# Interface swaps in an antibody Fv designed against a biotin attachment protein

The target is a bacterial biotin attachment protein: MAVIEVRLPQLGMGMVDGQVTQWLKSPGESVAAGEPLVAVDNGKATVEVESPATGRLRRIVVPTGATAPVGDVLAEIESA

The starting Fv, numbered sequentially along each chain: VH: QVQLQESGAEVMKPGASVKISCKATGYNFTEYFIEWVKQRPGHGLEWIGEILPLMGLIYYNEKFKGKATFTADTSSNTAYMQLSSLTSEDSAVYYCARYHPRDDYWGQGTTLTVSS VL: DIELTQSPATLSVTPGDSVSLSCRASQSVGSLIHWYQQKSHESPRLLIKYTSRSVSGIPSRFSGSGSGTDFTLSINSVETEDFGMYFCQQTGDIPMTFGGGTKLEIK

Co-folded model of the target and the binder:
Amino acid sequence: MAVIEVRLPQLGMGMVDGQVTQWLKSPGESVAAGEPLVAVDNGKATVEVESPATGRLRRIVVPTGATAPVGDVLAEIESA
Amino acid sequence: QVQLQESGAEVMKPGASVKISCKATGYNFTEYFIEWVKQRPGHGLEWIGEILPLMGLIYYNEKFKGKATFTADTSSNTAYMQLSSLTSEDSAVYYCARYHPRDDYWGQGTTLTVSS
Amino acid sequence: DIELTQSPATLSVTPGDSVSLSCRASQSVGSLIHWYQQKSHESPRLLIKYTSRSVSGIPSRFSGSGSGTDFTLSINSVETEDFGMYFCQQTGDIPMTFGGGTKLEIK
Repeated sequence: MAVIEVRLPQLGMGMVDGQVTQWLKSPGESVAAGEPLVAVDNGKATVEVESPATGRLRRIVVPTGATAPVGDVLAEIESA
Repeated sequence: QVQLQESGAEVMKPGASVKISCKATGYNFTEYFIEWVKQRPGHGLEWIGEILPLMGLIYYNEKFKGKATFTADTSSNTAYMQLSSLTSEDSAVYYCARYHPRDDYWGQGTTLTVSS
Repeated sequence: DIELTQSPATLSVTPGDSVSLSCRASQSVGSLIHWYQQKSHESPRLLIKYTSRSVSGIPSRFSGSGSGTDFTLSINSVETEDFGMYFCQQTGDIPMTFGGGTKLEIK
């Protein structure tokens, strides 16, 4: 069973980091590829990061209120 | 802060069963996997499996299916691992751990000795 | 199961030396490699997560690098408290697996 990283993409020109404002799924919940997973404030707007894979949210790495640089792992998805 | 406290050392006879506890404090127990790890001299660290208390979701390493059984009690924030049909191969230190959201946390280890 | 091969098995060094510890995976794990230190009679301690990410409270002389199948833990200017065992762990596939370890000892 493979584990897929959810990384913070560059969601705006000049973005270097983002603050997680809300996780939209709990650990253990099923997610579909393309489904909104977490809301991130990049300093200009709040944007949603979508799940890169269909599976189950395994781990939240960056909790609500914490900041991560672009490219960092936000969460792990287990795929079937 | 976050702490995982395991039950004390055990000395058991072959064929018996043992239940090791892992009490969690300082975080939301139900939202993180509790990992169980075996360590023997010369065999390194082996992942036994994990339990997510929120969903009752359990994954066993195939090597330990039938040997290990996981449960969790959300009212006491305690995870348990039962090892059955003990043999000398089960003599080891057993850890519980919570991996990697920002930090990891490991129990202090439970030494199990199985001798005839 | 993904096998992790650590080398060397033992490193004997003098405090102040800089060292590199190798972890090789039998197949790609992306960046899902983590490094632990374990001293005698203690629980493992996380040093580096996700290949190269720092962990709060860990001295900056510890760093990680690599990708895919080849990963390295570097210790710049080893201190006497650094002697002990070092393990890599992959979490890119279930079952999770650990390397066999590298022992860092005083020369």

Every structure and every effect on binding here comes from computation, not experiment.

## Variant 1

We swap heavy-chain tyrosine 59 to valine and light-chain tyrosine 50 to isoleucine. The first, in CDR-H2, lies against target Met1 and Glu78, hydrogen-bonding to the glutamate. The second, in CDR-L2, covers target Val61, Val73 and Glu76 and hydrogen-bonds to Glu76.

Placed in the starting design, our initial template, these swaps are predicted to impair binding severely, and we keep neither. No reliable pose emerges. Smaller aliphatic residues probably cannot replace a ring and its hydroxyl, though either loss could dominate.

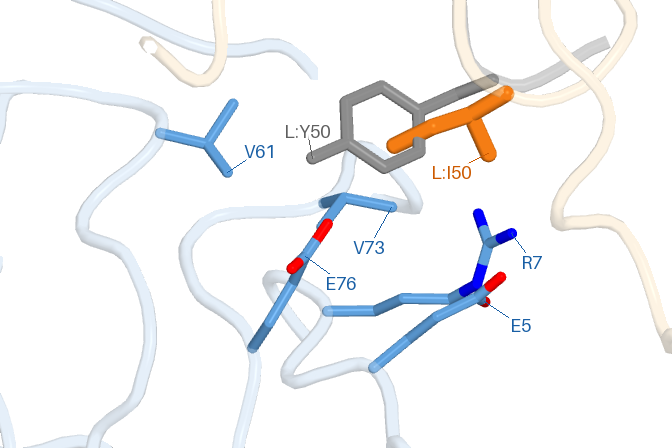
Light-chain tyrosine 50 (gray) to isoleucine (orange), overlaid on the template's pose, with target Val61, Val73 and Glu76 in blue. The close-ups each come from a single predicted structure, whose polar contacts are dashed; the text counts only contacts that most of the models share.

## Variant 2

Heavy-chain glutamate 35 to glutamine alters a CDR-H1 residue salt-bridged to target Arg59. Alongside it, light-chain tyrosine 50 to threonine replaces the ring over target Val61, Val73 and Glu76.

Binding is expected to be far weaker than the template's, so the template stays. The complex cannot be modelled with confidence. Glutamine lacks the charge, and threonine is probably too short to do tyrosine's job.

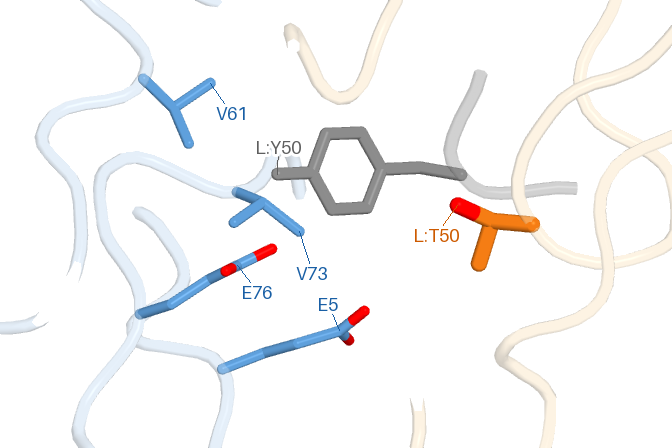
Light-chain tyrosine 50 to threonine, with target Val61, Val73 and Glu76.

## Variant 3

This pairs heavy-chain proline 101 to leucine with light-chain isoleucine 94 to phenylalanine. The CDR-H3 proline rests on target Val61. The CDR-L3 isoleucine contacts target Met1 and Val3 and shares a backbone hydrogen bond with Met1.

The prediction is essentially unchanged binding, and the template stands. Leucine still meets Val61, while phenylalanine keeps both packing partners and adds target Arg58 but loses the hydrogen bond. Gain and loss may cancel.

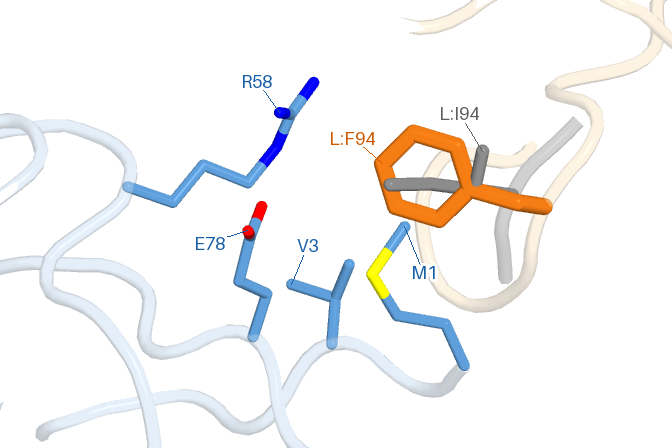
Light-chain isoleucine 94 to phenylalanine, with target Met1, Val3 and Arg58.

## Variant 4

Both swaps are light-chain: arginine 53 to isoleucine and isoleucine 94 to threonine. The CDR-L2 arginine forms a salt bridge with target Asp72, and the original isoleucine sits against target Met1 and Val3.

Our model estimates that the pair sharply diminishes binding, so it is dropped. Without a trustworthy pose, we can only suspect the missing charge pair, reduced hydrophobic contact at the target's N-terminus, or both.

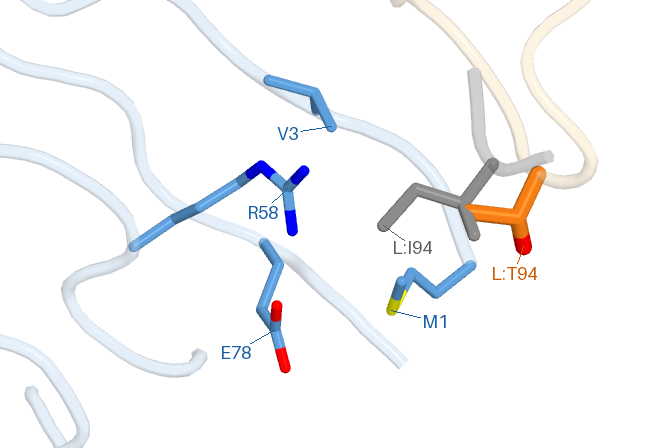
Light-chain isoleucine 94 to threonine, with target Met1, Val3 and Arg58.

## Variant 5

The lone swap is heavy-chain arginine 102 to methionine, in CDR-H3, where the arginine only grazes target Val61.

In simulations of the complex, this variant is predicted to bind more favorably, and it becomes the template. Methionine settles against target Pro63. A neutral side chain plausibly suits this nonpolar stretch better than a charge that is costly to strip of water and has no salt-bridge partner on the target.

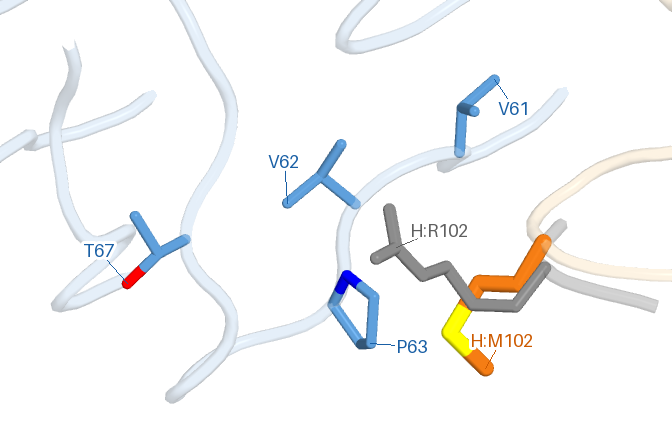
Heavy-chain arginine 102 to methionine, with target Val61, Val62 and Pro63.

## Variant 6

Staying in CDR-H3, we swap heavy-chain histidine 100 to asparagine and methionine 102 to glycine. The histidine brushes target Arg59 and Val61, and the methionine contacts target Pro63.

Introduced into the template, these swaps hardly alter predicted binding, and we retain histidine and methionine. Asparagine skims target Arg59, Ile60 and Val61, while glycine makes no lasting contact. The previous gain may therefore owe more to removing arginine than to touching Pro63, unless asparagine is compensating.

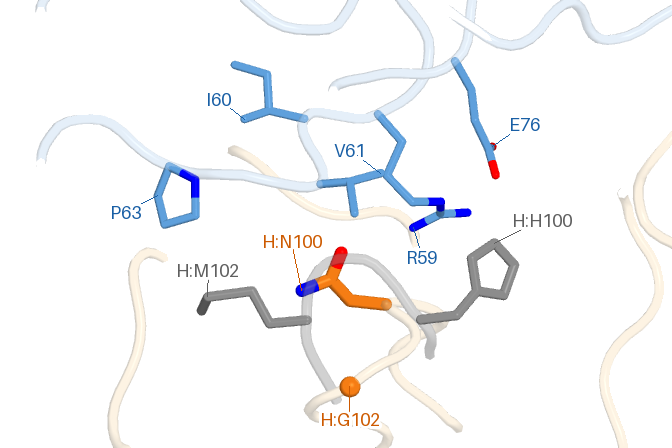
Heavy-chain histidine 100 to asparagine and methionine 102 to glycine, with target Arg59, Val61 and Pro63.

## Variant 7

Next come heavy-chain tyrosine 99 to tryptophan, in CDR-H3, and light-chain methionine 96 to histidine, in CDR-L3. Both original residues lightly touch target Arg59, and the methionine also grazes target Arg58.

Binding is expected to be much weaker than the template's, and neither swap is kept. There is no dependable pose, and such faint original contacts do not explain the loss. Crowding near the junction of the two variable domains is one possibility.

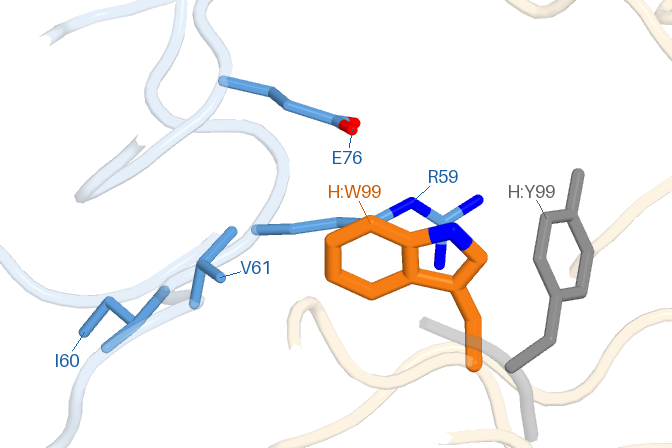
Heavy-chain tyrosine 99 to tryptophan, overlaid on the template's pose, with target Arg59, Ile60 and Val61.

## Variant 8

Heavy-chain leucine 57 to isoleucine reshapes a CDR-H2 side chain that leans on target Arg56.

The computed verdict is roughly unchanged binding, so leucine stays. Isoleucine holds on to Arg56 and also reaches target Gly28. The site apparently accepts either isomer, with little to gain from the extra contact.

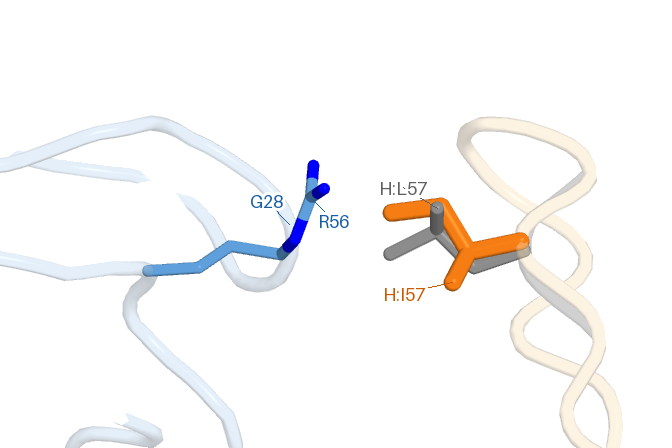
Heavy-chain leucine 57 to isoleucine, with target Gly28 and Arg56.

## Variant 9

We swap heavy-chain tyrosine 99 to phenylalanine and proline 101 to valine. The tyrosine has marginal contact with target Arg59, and the proline lies on target Val61.

Our model estimates that the pair boosts binding, making this the new template. Phenylalanine hydrogen-bonds through its backbone to Arg59, and valine packs against that same arginine. Heavy-chain Met102 gains a backbone-to-backbone hydrogen bond with Val61 and contacts with target Val62 and Ala66, while light-chain Leu32 leaves target Glu5.

Removing proline's ring may let CDR-H3 fit the target more closely, although this variant cannot separate the two swaps.

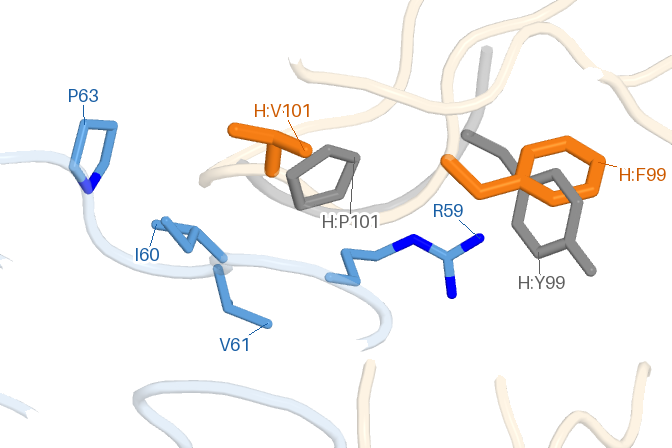
Heavy-chain tyrosine 99 to phenylalanine and proline 101 to valine, with target Arg59, Val61 and Pro63.

## Variant 10

In CDR-H1, we swap heavy-chain tyrosine 32 to tryptophan and phenylalanine 33 to valine. The original rings rest on target Ile60 and Arg58, respectively.

The simulated variant is predicted to bind far less favorably, leaving the template in place. Tryptophan contacts target Pro63 instead of Ile60, and valine scarcely reaches Arg58. Losing an aromatic face against arginine is a likely cost, but the shift at position 32 could matter too.

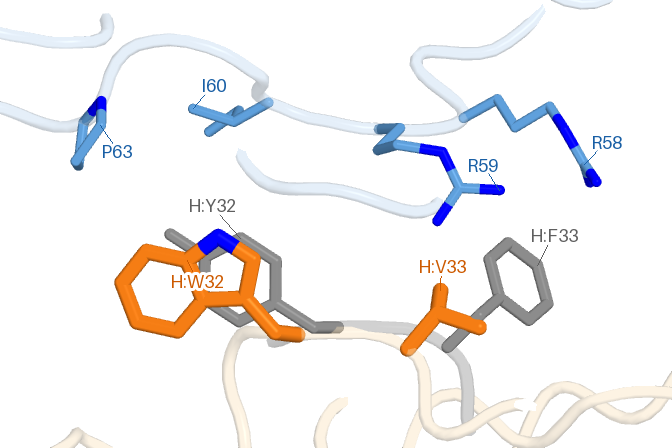
Heavy-chain tyrosine 32 to tryptophan and phenylalanine 33 to valine, with target Arg58, Ile60 and Pro63.

## Variant 11

Light-chain threonine 91 to arginine changes a CDR-L3 residue in glancing contact with target Val3 and Glu76.

Made in the template, this single swap greatly impairs predicted binding and is discarded. The pose is too uncertain to interpret. Although Glu76 offers an opposite charge, there may simply be no room for so long a side chain.

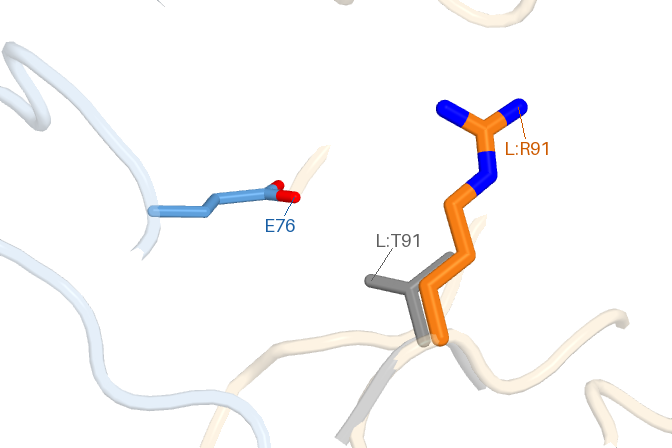
Light-chain threonine 91 to arginine, with target Glu76.

## Variant 12

Heavy-chain phenylalanine 33 to tryptophan comes with light-chain glycine 30 to serine. The phenylalanine lies against target Arg58, while the CDR-L1 glycine has no persistent partner on the target.

Binding is expected to be stronger than the template's, and both swaps carry forward. Tryptophan preserves the packing and adds a hydrogen bond to Arg58's backbone. Serine just reaches target Glu5, and light-chain Arg53 picks up target Gly71. The indole, offering both an aromatic face and a hydrogen-bond donor, is an attractive explanation, but it is not tested alone.

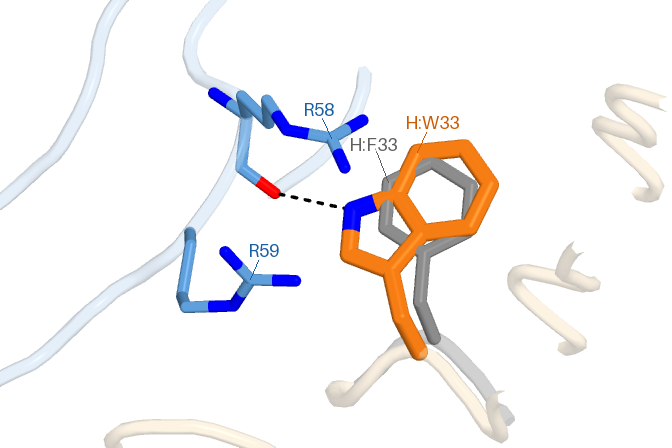
Heavy-chain phenylalanine 33 to tryptophan, with target Arg58 and Arg59.

## Variant 13

We combine heavy-chain leucine 57 to isoleucine with heavy-chain valine 101 to proline. In the current template, the leucine contacts target Arg56 and the valine now sits on target Pro63.

The prediction is weakened binding, so the template holds. Isoleucine again adds target Gly28, and proline meets target Arg59 and Val61. Heavy-chain Met102 loses its backbone bond to Val61 and its contact with target Val62. Heavy-chain Tyr59 loses a hydrogen bond it had acquired to Arg56, though light-chain Ser30 and Leu32 engage target Glu5.

Since isoleucine was neutral earlier, proline's constraint on the loop is the likelier cause.

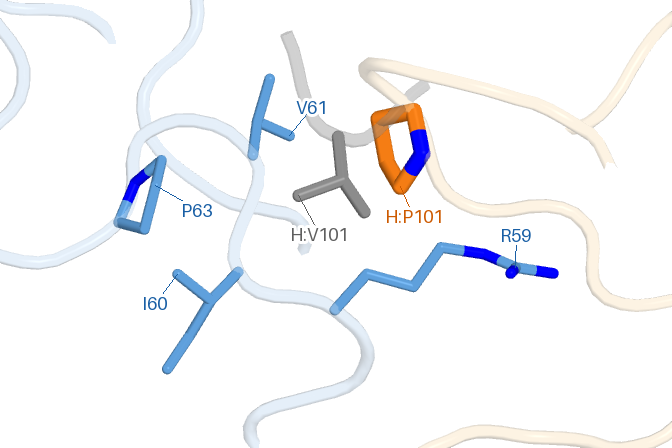
Heavy-chain valine 101 to proline, with target Arg59, Val61 and Pro63.

## Variant 14

In CDR-L3, we swap light-chain threonine 91 to serine and aspartate 93 to asparagine. The threonine skims target Val3 and Glu76, and the aspartate hydrogen-bonds to the backbone of target Met1.

Our model estimates little change in binding, and we keep the template. Serine makes the same faint contacts, while asparagine only brushes target Met1 and Ala2. Light-chain Ile94 loses target Val3, and heavy-chain Val101 regains target Arg59. The aspartate's bond looks dispensable, and tolerance of serine fits a size limit at position 91.

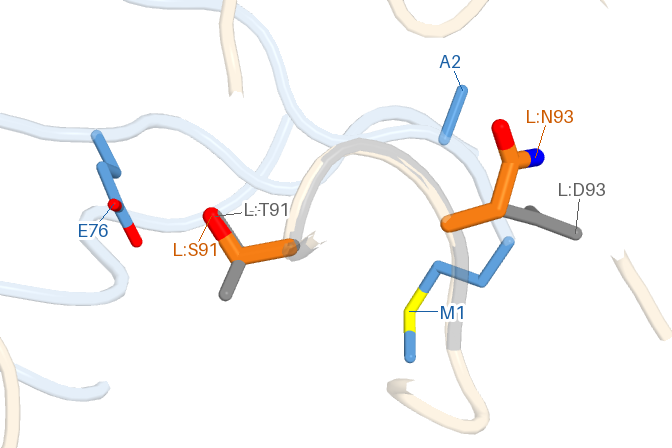
Light-chain threonine 91 to serine and aspartate 93 to asparagine, with target Met1, Ala2 and Glu76.

## Variant 15

Heavy-chain valine 101 to proline is paired with light-chain methionine 96 to leucine. The valine rests on target Pro63, and the methionine grazes target Arg58 and Arg59.

In simulation, the variant is predicted to bind less favorably than the template and is set aside. Proline makes only slight contact with target Ile60 and Val61, as does leucine with Arg58. Heavy-chain Met102 loses target Val62 and Ala66, and heavy-chain Tyr59 its bond to target Arg56, while light-chain Leu32 regains target Glu5. Proline again seems to unsettle its neighbor, though leucine may contribute.

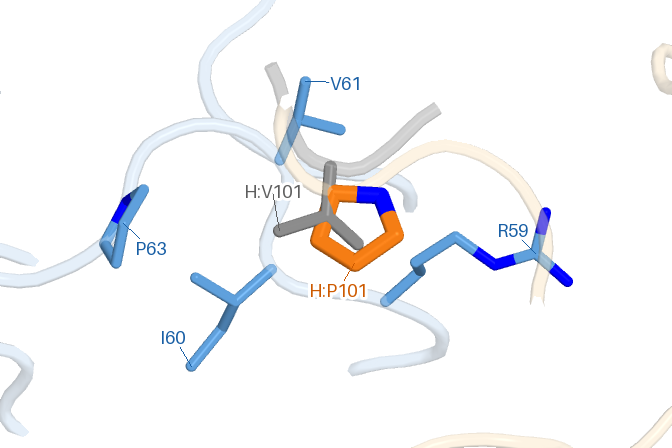
Heavy-chain valine 101 to proline, with target Ile60, Val61 and Pro63.

## The best design and what the target wants

Variant 12 is the best overall: VH: QVQLQESGAEVMKPGASVKISCKATGYNFTEYWIEWVKQRPGHGLEWIGEILPLMGLIYYNEKFKGKATFTADTSSNTAYMQLSSLTSEDSAVYYCARFHVMDDYWGQGTTLTVSS VL: DIELTQSPATLSVTPGDSVSLSCRASQSVSSLIHWYQQKSHESPRLLIKYTSRSVSGIPSRFSGSGSGTDFTLSINSVETEDFGMYFCQQTGDIPMTFGGGTKLEIK

It carries heavy-chain Trp33, Phe99, Val101 and Met102 plus light-chain Ser30. Its interface is confidently modelled, and its predicted binding is far better than the starting design's.

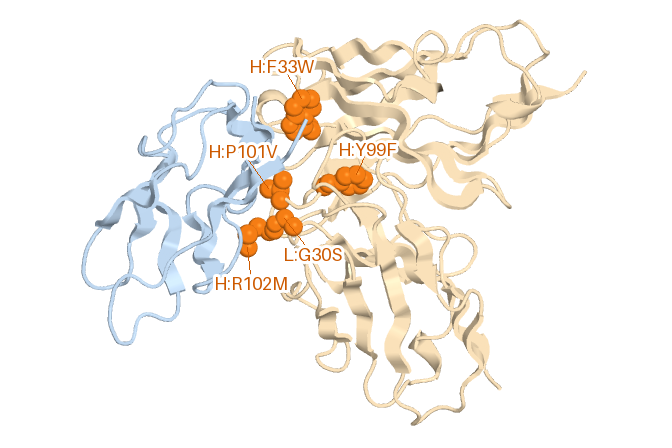
The final complex, with the target pale blue, the binder pale orange and side chains that differ from the start as orange spheres.

The predictions favor complementary charges supported by aromatics that also hydrogen-bond. Heavy-chain Glu35 and Glu50 pair with target Arg59 and Arg58, and light-chain Arg53 with target Asp72, despite lying near the like charge of target Arg7. Heavy-chain Trp33, heavy-chain Tyr59 and light-chain Tyr50 both pack against and bond to target Arg58, Glu78 and Glu76, respectively.

Along target Val61 to Ala66, the predictions favor uncharged CDR-H3 residues, with heavy-chain Phe99 and Val101 leading into a Met102 that pairs backbones with Val61. At the target's N-terminus, a sizeable hydrophobic residue appears to suit light-chain position 94.

The predictions disfavor arginine at heavy-chain 102 and at light-chain 91, the latter seeming to need a small residue. Paired swaps argue, less decisively, against proline at heavy-chain 101, replacing the contact aromatics with smaller residues, removing salt bridges, and combining heavy-chain Trp99 with light-chain His96.